# Designing a minibinder against transcription elongation factor GreA

The target is transcription elongation factor GreA from the Parcubacteria group.

Target sequence: MNNSNLFTKKYLTTEGRQKAEEELYYLKTEKRPLIAEKIETAKELGDLSENAEYAEAKDEQAFVEARILELTNLIKYAEVVPHQTKVSDIVNVGSTVTIEDETGQRTYIIVGFNEANPSAGKISNESPLGQALLGRRVGEIVSFQIPSGFKKLTIIAIK

Starting binder sequence: DFEFDEELVKLLLKRKDSEALNLYYKAAASSKKGKKRFMKAAEKFFKEHGMDKEFDEFYALYA

The two are predicted to dock like this:
């Protein structure tokens, strides 16, 4: 099936996949058993109705199991895109892009949402800036909508 | 389901706790509705502090 209406891809870089696998391994081998132990210890008290430790452990269990499922599905179905470490003609997921506006130059890495950390310069391919940069070339002037109007910038380098 | 807390978003922005903000953002923005609520909370914070230009930049990166 190759129809954009029926399919929304999730992306991971090679590094992002590795991090997801490491987190999944940790959750399954260390966190899940720890939580199970906490629950069993709380149950040995015999009265669960007012046991804050038991309630907290069950909440944590729910979160951990949901996270395990999410990571399992992400690793299974996401399209892996290598983090690019060489010059490229076109901005793509995995690209490191240097842009310039009137305030100076800034550098971002375009990543999938799961890897996004905008404060560290890793922006999602789904963000306004990420979307505006995808498919562009060095030297292009890019304009995209922001709350106060439009933002304009120039692509200086792609790696 | 994720239970969204607008005041936590504002607190994390006030404290400039980038790591915690990113974790909360990922949880909230896993759904279209959660992302919208996250962005509205951030907009309120920036507007309340007269930081409209900062919200433009935030929007470009997080929306």

Every structure and outcome here reflects a computational model's view of the interface, and none is a laboratory measurement.

Trial 1. The starting binder, serving as the template, receives A29L, D56S, A60R and A63E. Here is the takeaway for these edits: predicted binding deteriorates sharply. In the template, A29 of helix 2 rests against target F113, D56 and A60 of helix 4 hydrogen-bond to target S148 and L129, and the terminal A63 meets target P128. The variant cannot be placed reliably on the target, and no single edit can be blamed.

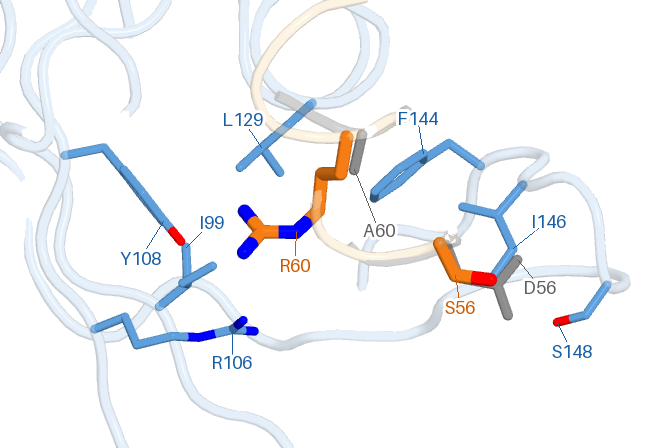
A60R and D56S, laid onto the earlier pose near target L129, F144, I146 and S148, with old side chains gray, new ones orange and target residues blue. Only one of the repeated predictions is pictured each time, with dashes for its possible hydrogen bonds; the text goes by what most predictions agree on, which may be fewer bonds.

Trial 2. Under A60S, modelled binding is essentially unaffected, and the template stands. Serine keeps both the backbone-to-backbone hydrogen bond with target L129 and the contact with target F144, while binder E57 gains a salt bridge to target K151. Exchanging one small side chain for another appears to matter little here.

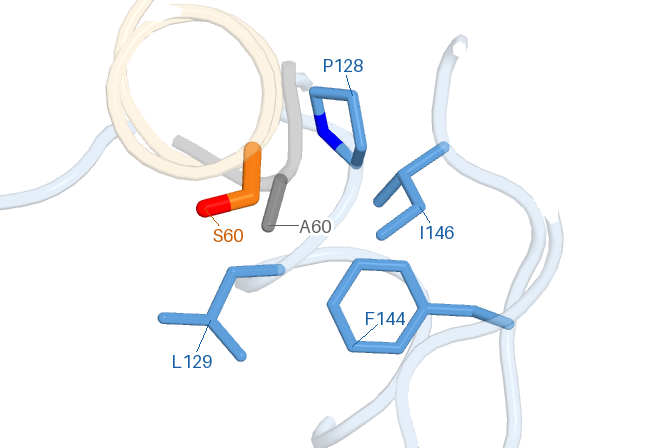
A60S with target P128, L129, F144 and I146.

Trial 3. Once Y25F, K26N, K35E and E57L are introduced, the predicted interaction weakens greatly, and the edits are dropped. Binder Y25 and K26 had both leaned on target F113, with K26 also hydrogen-bonding to the backbone of target N114. K35, in helix 3, had only grazed target E126, and E57 had paired with target R106. The variant finds no dependable binding position, leaving the cause unresolved.

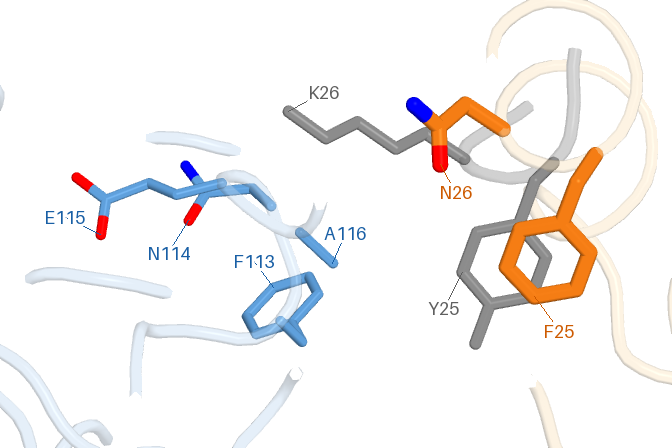
K26N and Y25F with target F113, N114, E115 and A116.

Trial 4. The A60K variant is set against the template, and its computed binding is inferior. Lysine keeps alanine's contacts and adds packing against target L129, but brings a positive charge near target K151. Binder E57 also trades its salt bridge with target R106 for one with K151 and approaches the acidic target D101. These repulsions plausibly outweigh the added packing, and A60 stays.

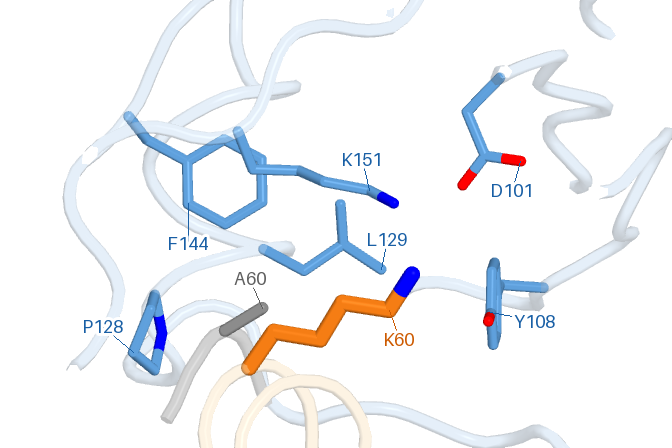
A60K with target D101, L129, F144 and K151.

Trial 5. From what the model says, K26Q likely has little effect on binding. Glutamine gives up target F113, keeps the hydrogen bond to the N114 backbone, and adds others to the A116 backbone and R67. The binder settles differently, placing its Y24 against target F63 and its D5 near the similarly charged target D59. Gains and losses seem to cancel, and the template keeps lysine.

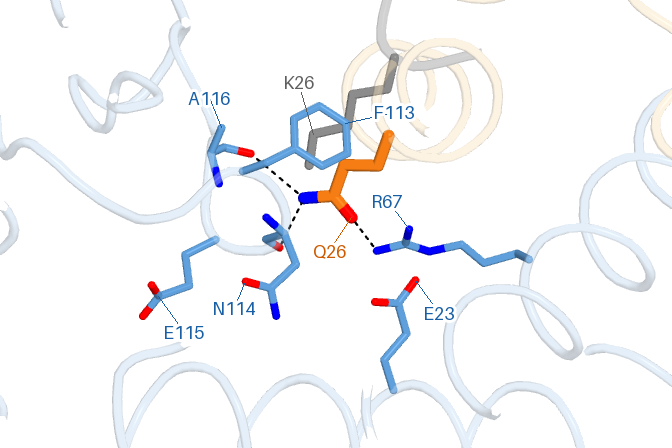
K26Q with target R67, F113, N114 and A116.

Trial 6. Here is the takeaway for L61F: predicted binding improves. Leucine at this helix 4 position reached only target Y108. With the binder repositioned, phenylalanine contacts Y108, P118, I123 and L129. A broad aromatic ring probably fills this hydrophobic pocket more completely and shields more of it from water. The variant becomes the template.

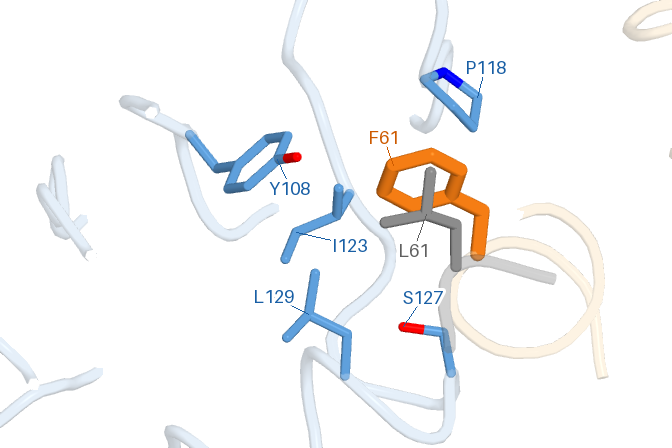
L61F with target Y108, P118, I123 and L129.

Trial 7. Under E57R, computed binding is about the same, so the template is unchanged. The salt bridge to target R106 gives way to two neighboring positive charges, which would ordinarily carry a cost. Its absence suggests that the bridge contributes little, as is common for ion pairs exposed to water.

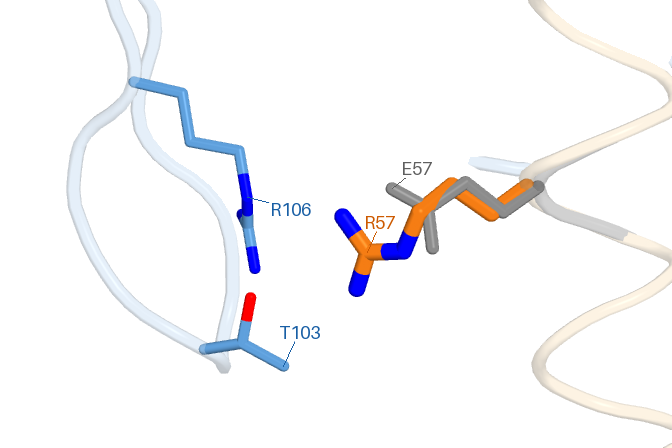
E57R with target T103 and R106.

Trial 8. Once A60M is introduced, the modelled interaction strengthens, and the edit joins L61F in the template. Methionine retains the backbone hydrogen bond to target L129 and extends alanine's packing from F144 to L129 and K151. Alanine and serine are short, while lysine has length but carries a charge. Methionine probably succeeds by offering reach without repelling K151.

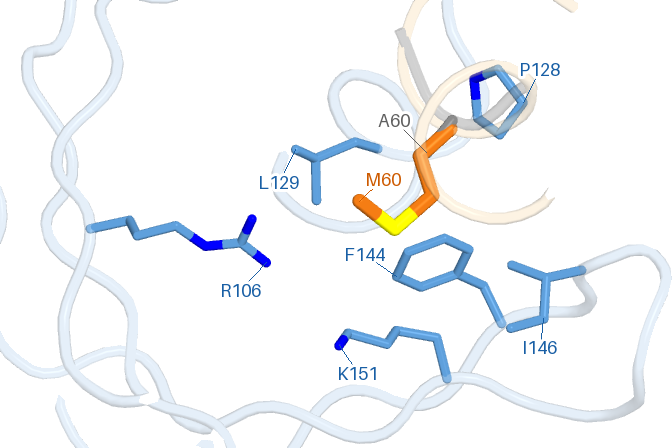
A60M with target L129, F144, I146 and K151.

Trial 9. A variant bearing Y25V, K26H, A29M and D56F is set against the template, and its predicted binding is far inferior. The edits replace the three helix 2 residues that meet target F113, where K26 by now bonds to the backbones of target N114 and A116. They also remove the carboxylate facing target S148. No credible complex emerges to separate these effects, and the variant is discarded.

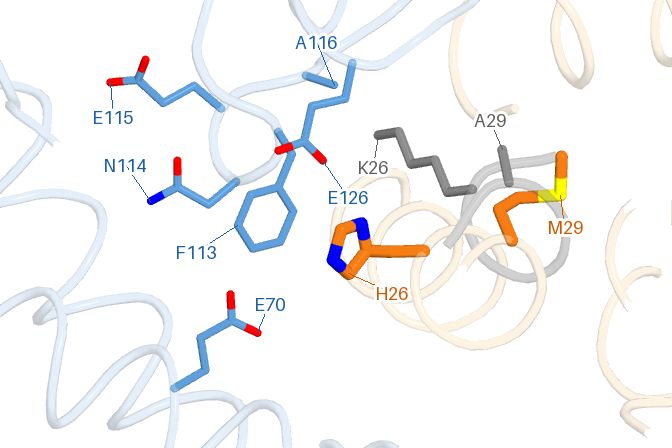
K26H and A29M with target F113, N114, A116 and E126.

Trial 10. From what the model says, N22D likely diminishes binding. In helix 2, N22 hydrogen-bonds to the backbone of target A116 and lies against N117. Aspartate merely brushes target N117 and P118, and binder E19 loses its own hydrogen bond to N117. The likely reason is that an amide can donate a hydrogen bond to a backbone carbonyl, whereas a carboxylate cannot. N22 is retained.

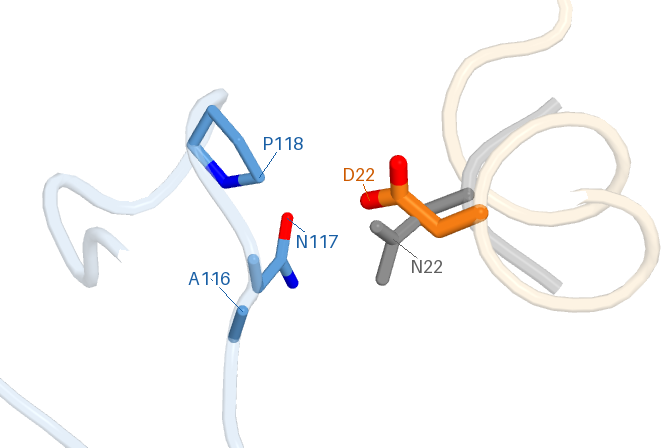
N22D with target A116, N117 and P118.

Trial 11. Here is the takeaway for D56E: computed binding deteriorates markedly. Like aspartate, glutamate lies against target I146 and S148 and hydrogen-bonds to both the backbone and side chain of S148, so the contacts do not explain the loss. The extra methylene may strain the fit to this loop, but that is conjecture. The template keeps D56.

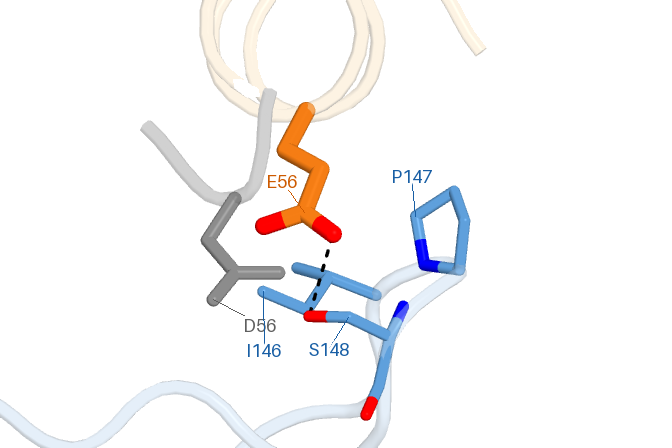
D56E with target I146, P147 and S148.

Trial 12. Under S30R, predicted binding is practically unaffected. S30, in helix 2, has no consistent partner on the target, and the much longer arginine only skims target A66. The position appears to lie at the edge of the interface, with room to spare. The edit is not adopted here.

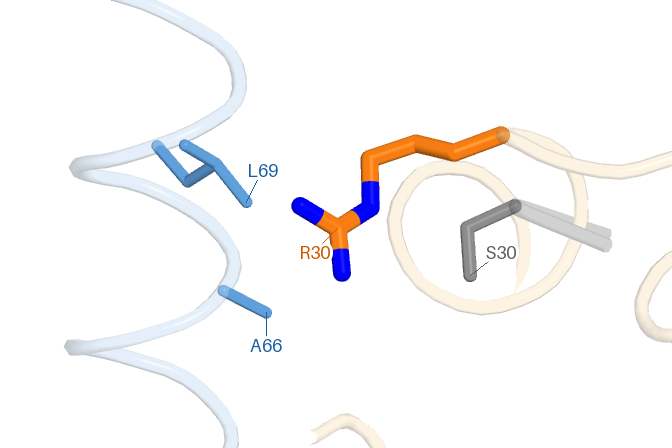
S30R with target A66 and L69.

Trial 13. Once S30E is introduced, the modelled interaction weakens, and the template stands. Unlike serine, glutamate places a negative charge near target E70, which binder K26 now also contacts. Since both serine and arginine are tolerated, repulsion is a likelier cause than size. Even a peripheral position can evidently be sensitive to charge.

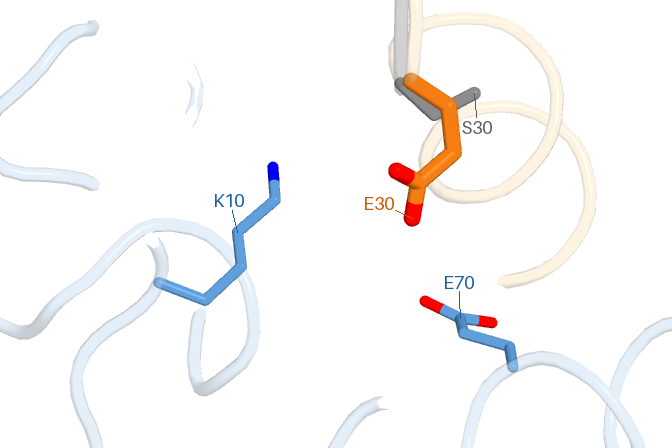
S30E near target K10 and E70, with the old binder laid onto the new pose.

Trial 14. A variant combining L23A, S30R, E57R and A63G is set against the template, and its computed binding is superior. All four edits are carried forward, although the contacts offer no explanation. Binder positions 23 and 30 have no lasting target contact before or after, R57 loses the salt bridge and sits near target R106, and G63 makes only glancing contact with target P128, where alanine had packed. S30R and E57R were each neutral alone, so the gain may lie in the other edits or in the combination.

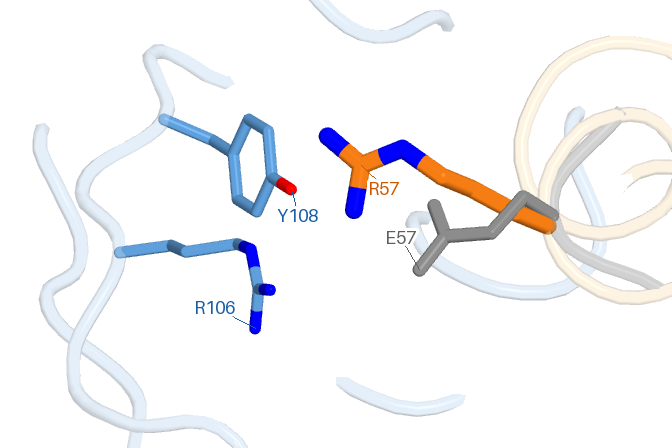
E57R with target R106 and Y108.

Trial 15. From what the model says, G63F likely diminishes binding substantially. The ring rests against target P128, which glycine scarcely reached, but binder M60 stops packing against target L129 and meets I146 instead. Bulk at the end of the chain may disturb the seating of helix 4, so that a new contact costs a more valuable one. G63 remains.

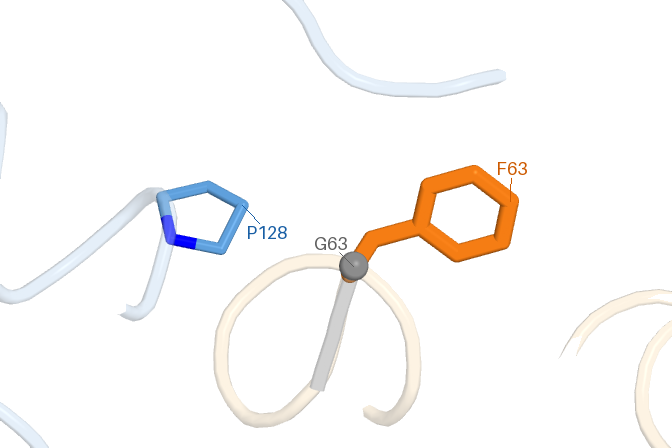
G63F beside target P128, with the old binder laid onto the new pose.

Trial 16. Here is the takeaway for S18L, K26L, F55L and Y62V: predicted binding deteriorates steeply. Binder L18 still grazes target S119, and L55 still meets P147. However, L26 loses F113 and both hydrogen bonds to the target backbone, retaining only a contact with A116, while V62 leaves P118 and just brushes S127 and P128. As the binder moves, its N22 switches from target A116 to S119, its E19 releases N117, and R30 replaces Y25 against F113. The disruption of helix 2 contacts is a plausible cause, though no edit is isolated, and all are rejected.

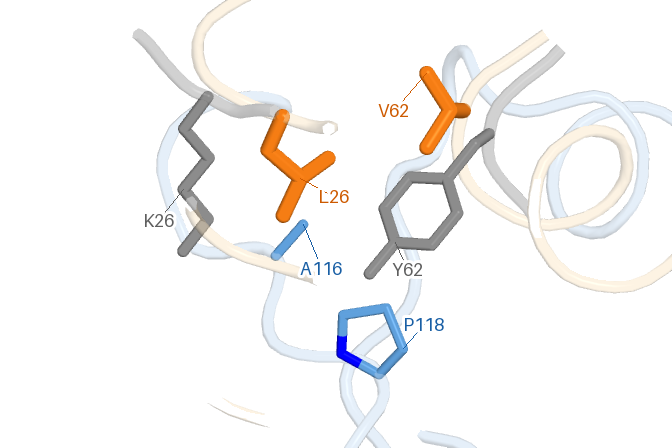
K26L and Y62V near target A116 and P118, with the old binder laid onto the new pose.

Trial 17. Under F61L, modelled binding is much worse, and F61 is kept. Leucine holds on to target Y108 and P118 but no longer reaches I123 or L129. Binder E19 and K26 also lose their hydrogen bonds to target N117 and A116, respectively. This reversal supports the reading of trial 6 and suggests that filling the pocket helps position helix 2 as well.

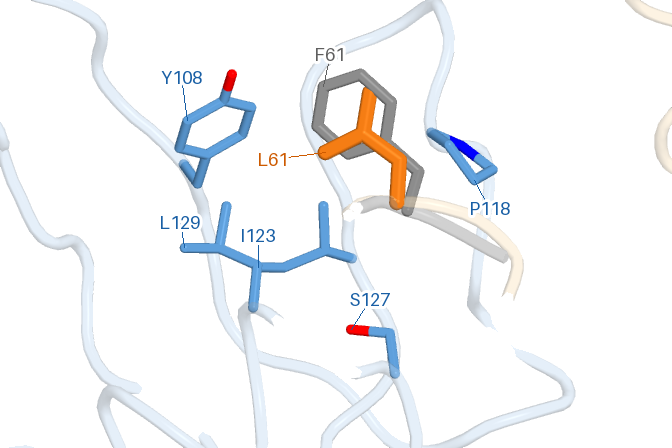
F61L near target Y108, P118, I123 and L129, with the old binder laid onto the new pose.

The best design is the template from trial 14, carrying L23A, S30R, E57R, A60M, L61F and A63G. Its interface is modelled with confidence, and its predicted binding is far better than that of the starting binder.

Final binder sequence: DFEFDEELVKLLLKRKDSEALNAYYKAAARSKKGKKRFMKAAEKFFKEHGMDKEFDRFYMFYG

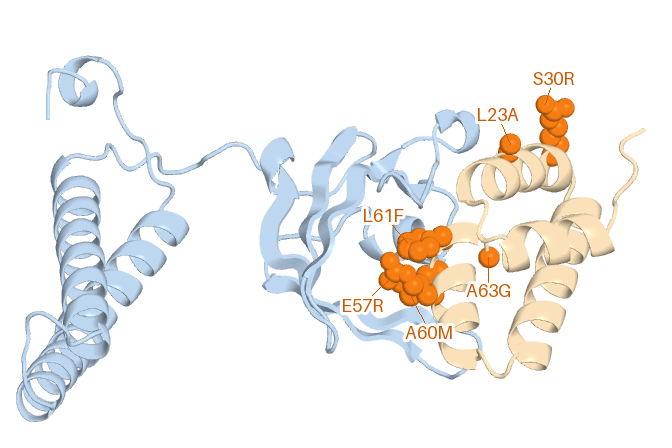
The whole final complex, with the target pale blue, the binder pale orange and side chains that differ from the start as orange spheres.

The predictions favor a binder that engages GreA with two helices. On helix 4, position 61 does best with an aromatic ring among target Y108, P118, I123 and L129, and position 60 with a long, uncharged side chain against L129, F144 and K151. Position 56 prefers aspartate to glutamate at target S148. Binder F55, Y59 and Y62 complete the surface over target P147, I146, P128 and P118, although none is tested alone.

On helix 2, binder Y25, K26 and A29 cover target F113, while E19, N22 and K26 hydrogen-bond along the stretch from target N114 to S119. The predictions favor an amide over an acid at position 22 and accept either lysine or glutamine at 26. The salt bridge from position 57 appears dispensable. They disfavor a positive charge at 60, a negative charge at 30, a bulky ring at 63 and leucine at 61, and every variant that replaces several of the main contact residues at once fares much worse.